Designing a minibinder for ubiquitin-related modifier 1 homolog

The starting design is a 94-residue helical minibinder that rests its second and fourth helices against the target, ubiquitin-related modifier 1 homolog. All structures and binding effects described here are computed, not measured.

Target sequence: MVWVYLQFSGGLETLFDNVKSHKVDIPSKKPDRTTVKSVVSYIQKKMLKKNPEMFLKGKELRPGILVLINDIDWELGGKEECIVESNDVVLFLSTLHGG

Starting design: DERRERIRELREYVKTKKRQVREIKDPEDREQLQKAITVFAARQFLAIPNPDIEDGPLILEEARDAADRFFDNEEERAFFRRQLRAAVERRKRQ

A model of the two together, with the target as the first chain:
Amino acid sequence: MVWVYLQFSGGLETLFDNVKSHKVDIPSKKPDRTTVKSVVSYIQKKMLKKNPEMFLKGKELRPGILVLINDIDWELGGKEECIVESNDVVLFLSTLHGG
Amino acid sequence: DERRERIRELREYVKTKKRQVREIKDPEDREQLQKAITVFAARQFLAIPNPDIEDGPLILEEARDAADRFFDNEEERAFFRRQLRAAVERRKRQ
Repeated sequence: MVWVYLQFSGGLETLFDNVKSHKVDIPSKKPDRTTVKSVVSYIQKKMLKKNPEMFLKGKELRPGILVLINDIDWELGGKEECIVESNDVVLFLSTLHGG
Repeated sequence: DERRERIRELREYVKTKKRQVREIKDPEDREQLQKAITVFAARQFLAIPNPDIEDGPLILEEARDAADRFFDNEEERAFFRRQLRAAVERRKRQ
């Protein structure tokens, strides 16, 4: 397993009872191949309870949500395919009103 | 000169957004939104065509100059430069 800190801001924290930071263990068969896509799937299956459309569009992260991995934008590092490692901080930030 | 105008427009956008962020009361929310503005600026800067730069040190030197134009404190400038460096390094691996 790979453990990470998930942070939610820009209003997304309301989907998780206003808890902004969560330490979670992400299931992984190969820890060196755990990706942001794996993290998003975990959130969808285990954490997301209400108003999933604020976080997801279909099974993908909703456009307008920024993802930072240790303060680096996931888009600049490969988006869903960015590798995450234990002790990483993954921030999901909804931009103000679609940016 | 067309590139310079787009950079100037981006600088004004950043200034406007930073003023709006300063009105946010919660320091943690303010910091996170400032990060978002900085990431946006990095993305837009890299999207502006630059015929003289393919990869590497030239982009980073131009990024330093842009960071100084866009941001008034070193923490923000360093964060902006870090975003651009990650993007340049990603391009080299492709």

Target residues are always identified as such, and all others belong to the binder. Along helix 2, E28 lies against target K20, Q32 against target S9 and L93, L33 against target L96, and V39 against target D73. K35 forms a salt bridge with target D71, and R43 with target D73 and E75.

Helix 4 follows the same acidic stretch. F79 rests on target D71, R82 pairs with that residue's charge, and Q83 hydrogen-bonds to the backbone of target D71 and D73. R82 and A86 meet target I72, while A87 and R90 reach target L76 and G77, respectively. This design is the first running best.

1. Q: Does the L33A/R43F mutant lose affinity for the target?
A: Yes, a large loss is predicted, and the starting design stays. L33 originally covers target L96 and R43 pairs with target D73 and E75, but the mutant cannot be placed reliably. Shrinking a hydrophobic contact and removing a complementary charge could each contribute.

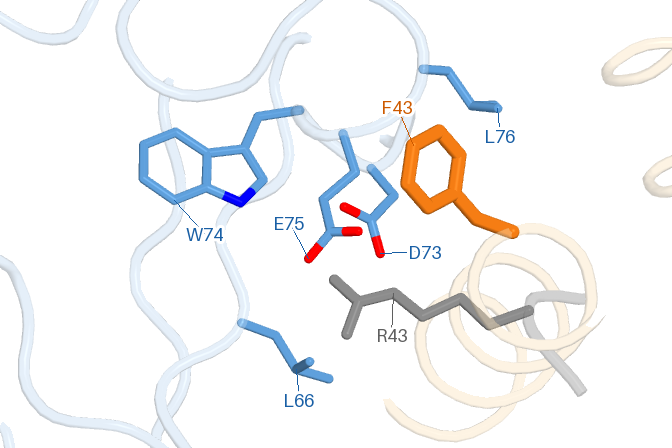
R43F near target D73 and E75, with the old side chain gray, the new one orange and target residues blue. The close-ups each come from a single predicted structure, whose polar contacts are dashed; the text follows the consensus of the predictions, so the two can differ.

2. Q: Could D29E weaken the interaction with the target?
A: Unlikely; it is predicted to strengthen it greatly, and the mutant becomes the running best. Glutamate keeps the charge and adds reach, yet neither side chain holds a steady target contact from this helix 2 position, so the contacts leave the gain unexplained.

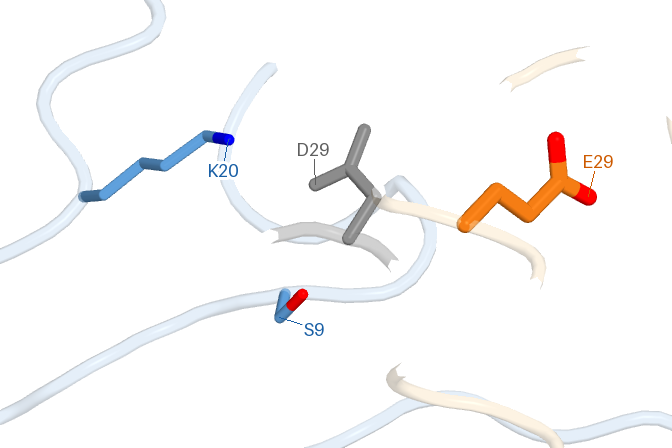
D29E with target S9 and K20.

3. Q: Suppose R11K were present. Would the design become a poorer binder?
A: No, it is modelled as about as good as before, and R11 stays. This helix 1 position keeps its positive charge and has no lasting contact with the target either way.

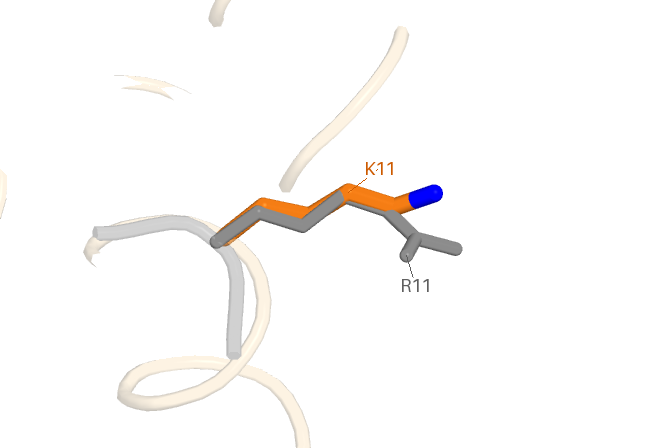
R11K, with no target residue near enough to draw.

4. Q: Does A36V/F40P compromise binding?
A: Yes, predicted binding is severely compromised, and the pair is dropped. In helix 2, A36 only grazes target L66, L93 and T95, and F40 has no steady partner. The mutant's placement is uncertain. Proline may disrupt the helix, or the branched valine may crowd the interface.

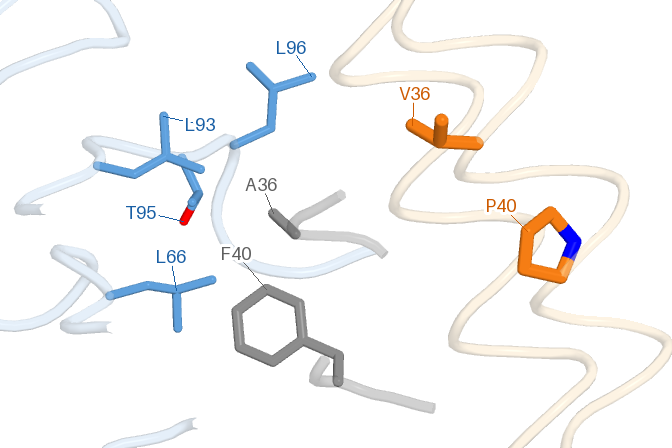
A36V/F40P laid onto the earlier pose, with target L66, L93, T95 and L96.

5. Q: Is F40Y/F79N expected to keep, gain or lose binding?
A: It is expected to lose a great deal, so the running best stands. No dependable binding arrangement emerges. Asparagine removes the helix 4 ring that lies against target D71, while tyrosine adds a hydroxyl at a position without steady target contact. The lost ring is a plausible cause, but its effect is not isolated.

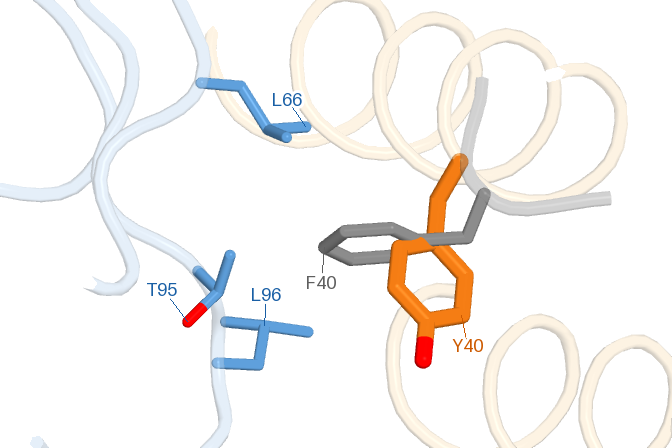
F40Y with target L66, T95 and L96.

6. Q: Does T38V reduce binding to the target?
A: No, computed binding holds, and T38 is retained. Valine trades a hydroxyl for a methyl group in helix 2, but neither residue steadily engages the target.

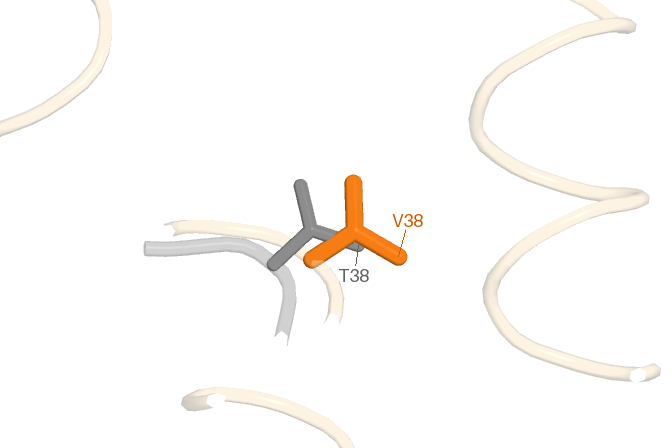
T38V, with no target residue close enough to show.

7. Q: Does the L33P/L46F mutant lose affinity?
A: Yes, predicted affinity falls sharply, and neither substitution is kept. The binder shifts, with P33 meeting target L93 instead of L96 and F46 giving up leucine's faint contact with target L76. E28 also loses the salt bridge it makes to target K20 in the running best, and R82 leaves target I72. Proline lacks a backbone hydrogen-bond donor and may distort helix 2.

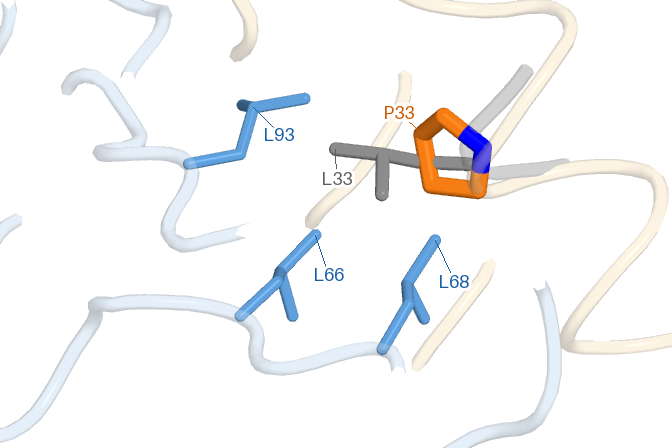
L33P with target L66, L68 and L93, the old binder laid onto the new pose.

8. Q: Could E28N/A86M weaken the interaction?
A: Yes, it is predicted to weaken it greatly, and the mutant is set aside. Neutral N28 merely brushes target K20, where glutamate forms a salt bridge. M86 sits against target I72 as alanine does, but with much more bulk. Either the missing charge or crowding beneath helix 4 could be responsible.

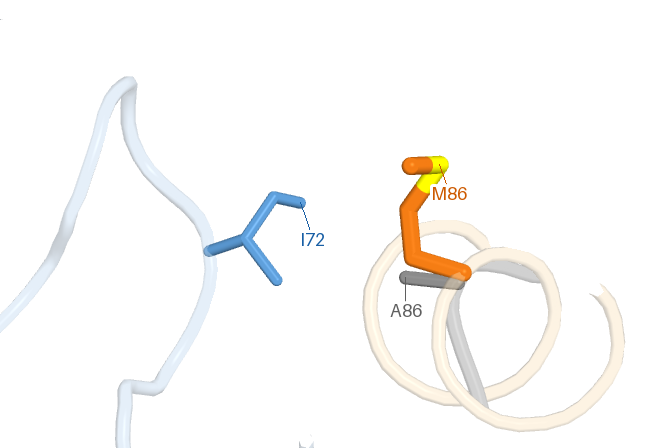
A86M beside target I72.

9. Q: Suppose V39M/R90Q were present. Would this be a poorer binder?
A: Yes, a far poorer one by prediction, so both are discarded. In the running best, V39 nestles against target L66 and D73, while R90 lies along target L76 and G77 and hydrogen-bonds to the former's backbone. The mutant has no trustworthy placement. Methionine may be too long for its site, or glutamine too short.

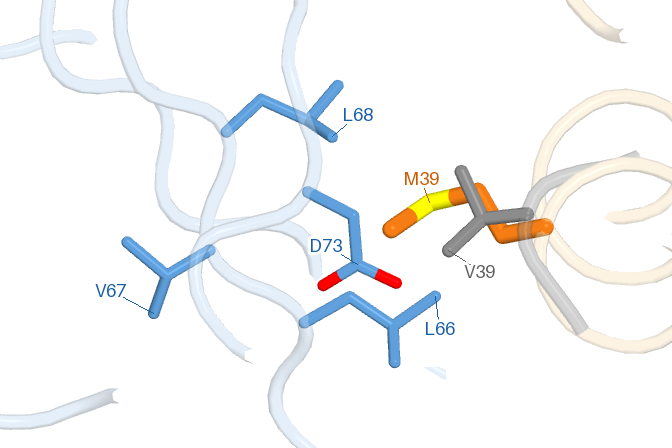
V39M with target L66, L68 and D73.

10. Q: Does K17L/I24V compromise binding?
A: Yes, modelled binding is weaker, and the running best is unchanged. Leucine loses the glancing contact that K17 makes from helix 1 to target G99, and loop position 24 has no steady target contact before or after. These small differences do not explain the decline.

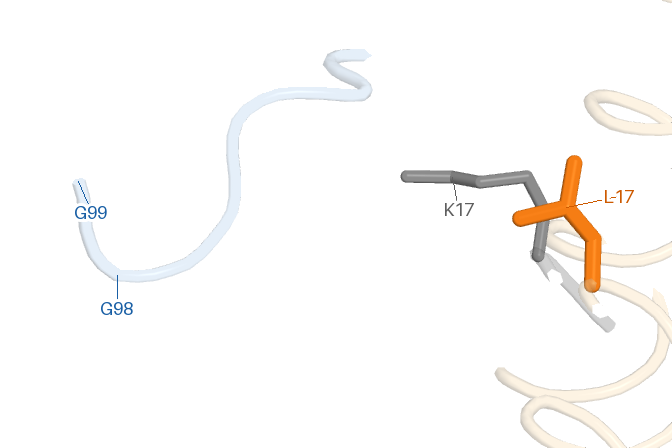
K17L near target G98 and G99.

11. Q: Should we expect L33Q/L84V to keep, gain or lose binding?
A: It is predicted to gain, and both substitutions enter the running best. Q33 preserves the contact with target L96 and adds hydrogen bonds to the backbone of target S94 and L96. Position 84 in helix 4 has no steady target partner in either form. An amide that satisfies exposed backbone groups is an appealing explanation, though L84V may contribute indirectly.

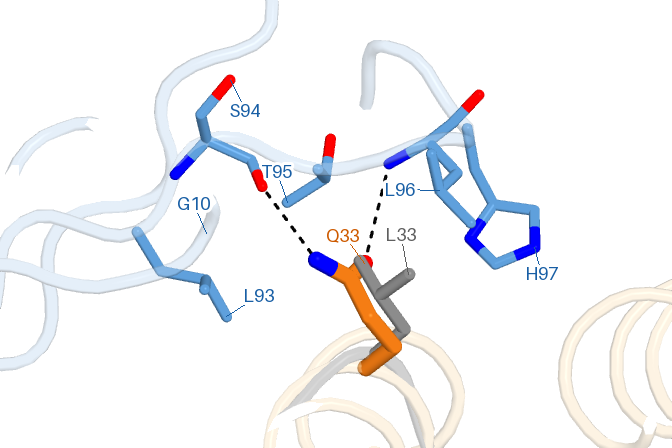
L33Q with target S94, T95 and L96.

12. Q: Does Q33E/Q83E reduce binding?
A: Yes, the computed reduction is large, and both glutamines stay. Q33 hydrogen-bonds to the backbone of target S94 and L96, and Q83 to that of target D71 and D73. The mutant cannot be positioned with confidence. Glutamate has a similar shape but cannot donate those bonds as an amide can, and at position 83 it probably repels the target's aspartates.

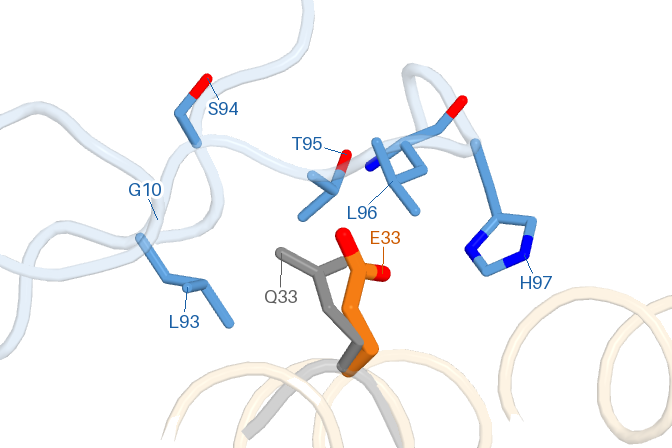
Q33E laid onto the earlier pose, with target S94, T95 and L96.

13. Q: Does the Q33H/V39R mutant lose affinity?
A: Yes, it is predicted to lose heavily and is not kept. With no reliable bound arrangement, its new contacts are unknown. Histidine may miss glutamine's bonds to the backbone of target S94 and L96. Arginine could complement target D73, but may be too large for the space valine fills beside target L66.

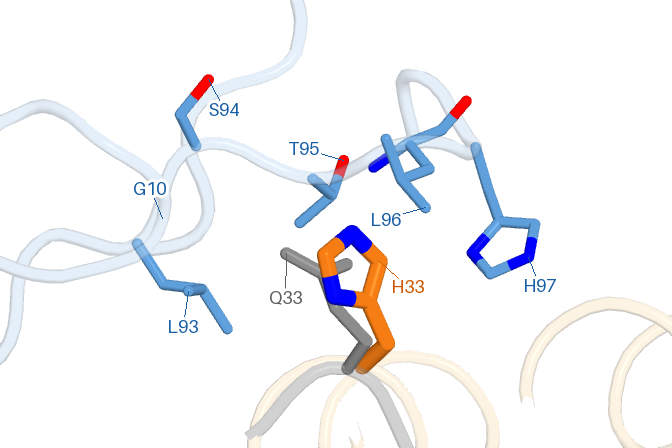
Q33H laid onto the earlier pose, with target S94, L96 and H97.

14. Q: Could E28D/I37K weaken the interaction?
A: Unlikely; predicted binding stays similar, and the running best remains. The shorter D28 only skims target K20 and K37 loses isoleucine's contact with target H97, while R90 gains contact with target L76. The E28 salt bridge thus looks dispensable, which casts some suspicion on A86M in mutant 8.

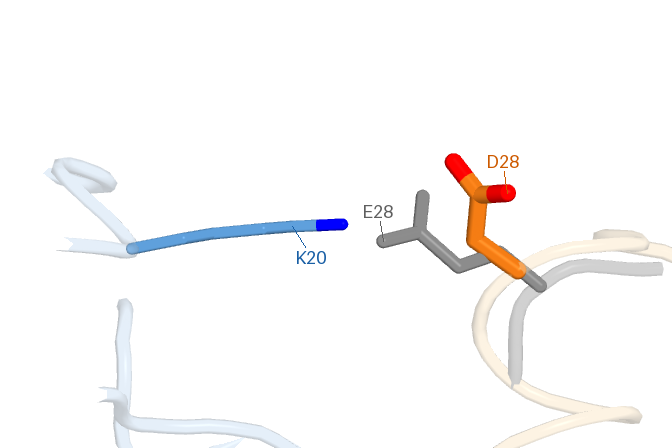
E28D beside target K20.

15. Q: Suppose K17Q/Q32N were present. Would the design bind more poorly?
A: No, it is expected to bind better, and it becomes the running best. Q32 leans on target L93 in the preceding design; the shorter N32 keeps that contact and also touches and hydrogen-bonds to target S9. Position 17 goes from resting on target H97 to grazing it, and loop residue D26 gains a salt bridge with target K20. A better-placed amide may help, but the substitutions are not tested separately.

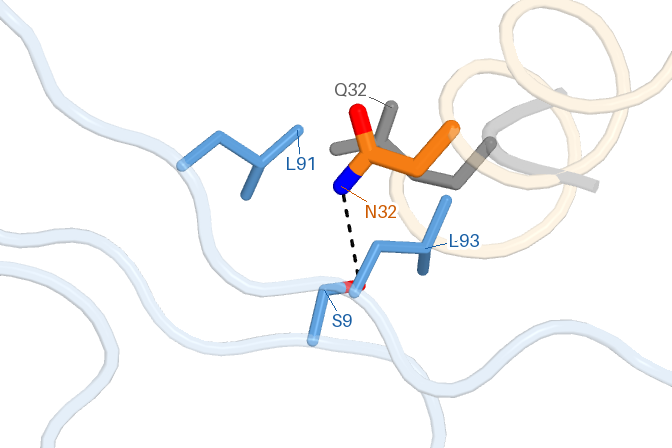
Q32N with target S9, L91 and L93.

16. Q: Does F79M compromise binding?
A: No, modelled binding is intact, though F79 is retained. Methionine lies against target D71 as phenylalanine does, suggesting that nonpolar bulk matters more here than an aromatic ring. Elsewhere V39 gains contact with target L68, while R82 loses its bond to the backbone of target N70 and A87 leaves target L76.

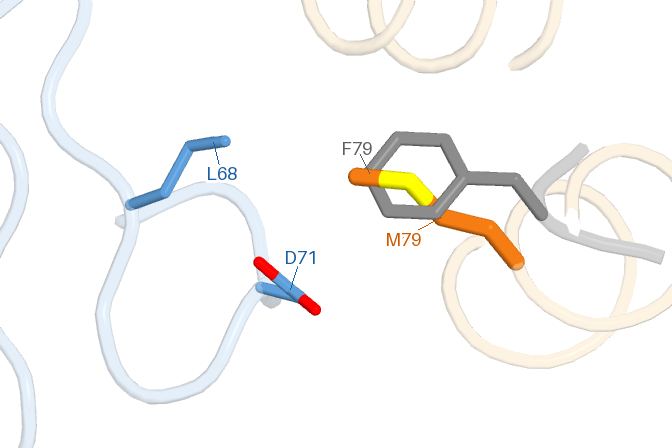
F79M with target L68 and D71.

17. Q: Is E29F/A36M likely to keep, gain or lose binding?
A: It is predicted to lose binding and is dropped. In the running best, E29 now hydrogen-bonds to target S9 and the backbone of target G10, despite the like charge of target E13 nearby. F29 makes no steady contact. M36 extends alanine's contact with target T95 to target L66 and L93, but the links from D26 to target K20 and from Q33 to target S94 disappear, and N32 sits less snugly on target S9. The added nonpolar contact apparently cannot repay these losses.

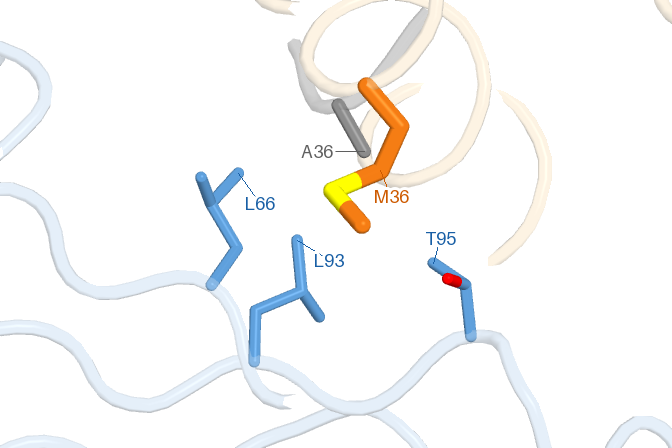
A36M with target L66, L93 and T95.

18. Q: Does Q17M/E28K reduce binding?
A: No, predicted binding holds, and the running best carries on. M17 settles against target H97, which glutamine only brushes, while K28 gives up the salt bridge to target K20. The effects may cancel, or the charge at position 28 may matter little, as mutant 14 also suggests.

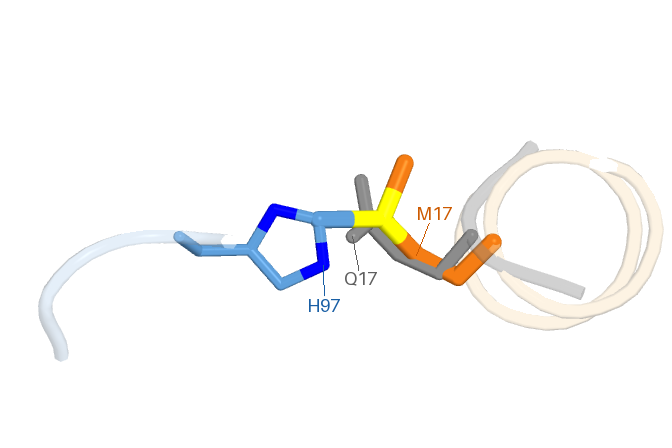
Q17M beside target H97.

19. Q: Does the K35Q/R43N mutant lose affinity?
A: Yes, computed affinity drops steeply, and the pair is rejected. K35 lies on target L68 and pairs with target D71, whereas Q35 only grazes these and target L91. N43 offers a hydrogen bond to target D73 in place of arginine's salt bridges to target D73 and E75, and N32 loosens against target S9. Neutral amides seem to be poor replacements for long, positive side chains along this acidic stretch.

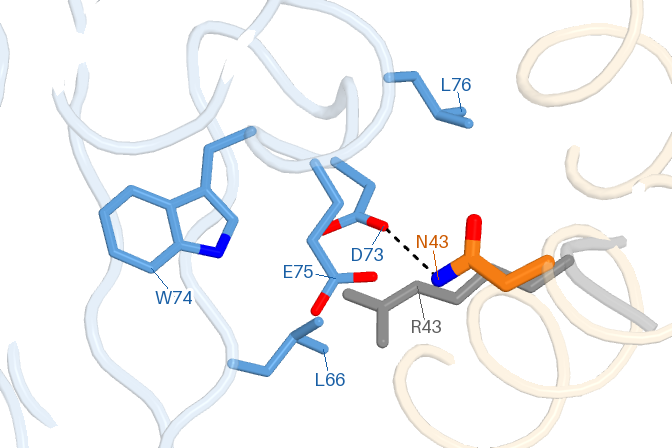
R43N with target D73, W74 and E75.

The best design overall is mutant 15, which carries K17Q/D29E/Q32N/L33Q/L84V relative to the start. It is predicted to bind far better than the starting design, and its interface is modelled with confidence.

Final design: DERRERIRELREYVKTQKRQVREIKDPEERENQQKAITVFAARQFLAIPNPDIEDGPLILEEARDAADRFFDNEEERAFFRRQVRAAVERRKRQ

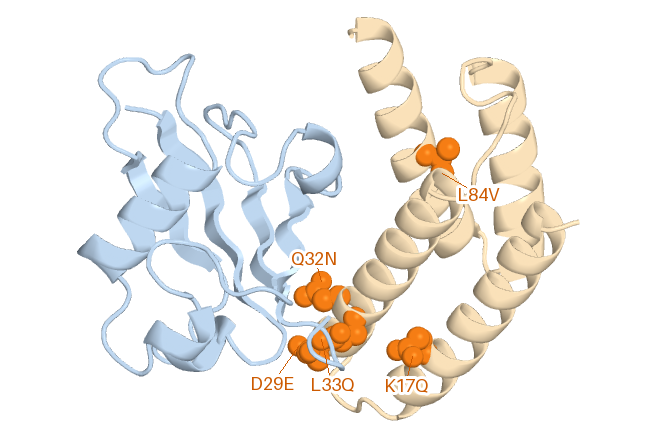
The whole final complex, with the target pale blue, the binder pale orange and the side chains that differ from the start as orange spheres.

The predictions favor a binder that meets the target's acidic D71, D73 and E75 with positive side chains at positions 35, 43 and 82. They also favor well-placed hydrogen bonds: Q33 to the backbone of target S94 and L96, Q83 to that of target D71 and D73, R90 to that of target L76, and N32 to target S9. Glutamate is preferred to aspartate at position 29, the only gain traced to a single substitution, although its bonds to target S9 and G10 appear only in a later design.

Around these polar contacts, the predictions favor small side chains at positions 36, 39 and 86 and a large nonpolar one, phenylalanine or methionine, at 79. Positions 11 and 38 accept conservative changes, and the salt bridge from position 28 appears optional. The changes to avoid are proline in helix 2, extra bulk at the close-fitting positions, acids in place of the backbone-binding glutamines, and loss of positive charge opposite the acidic stretch. Each of these cautions is inferred from paired substitutions, so the share owed to any one residue remains uncertain.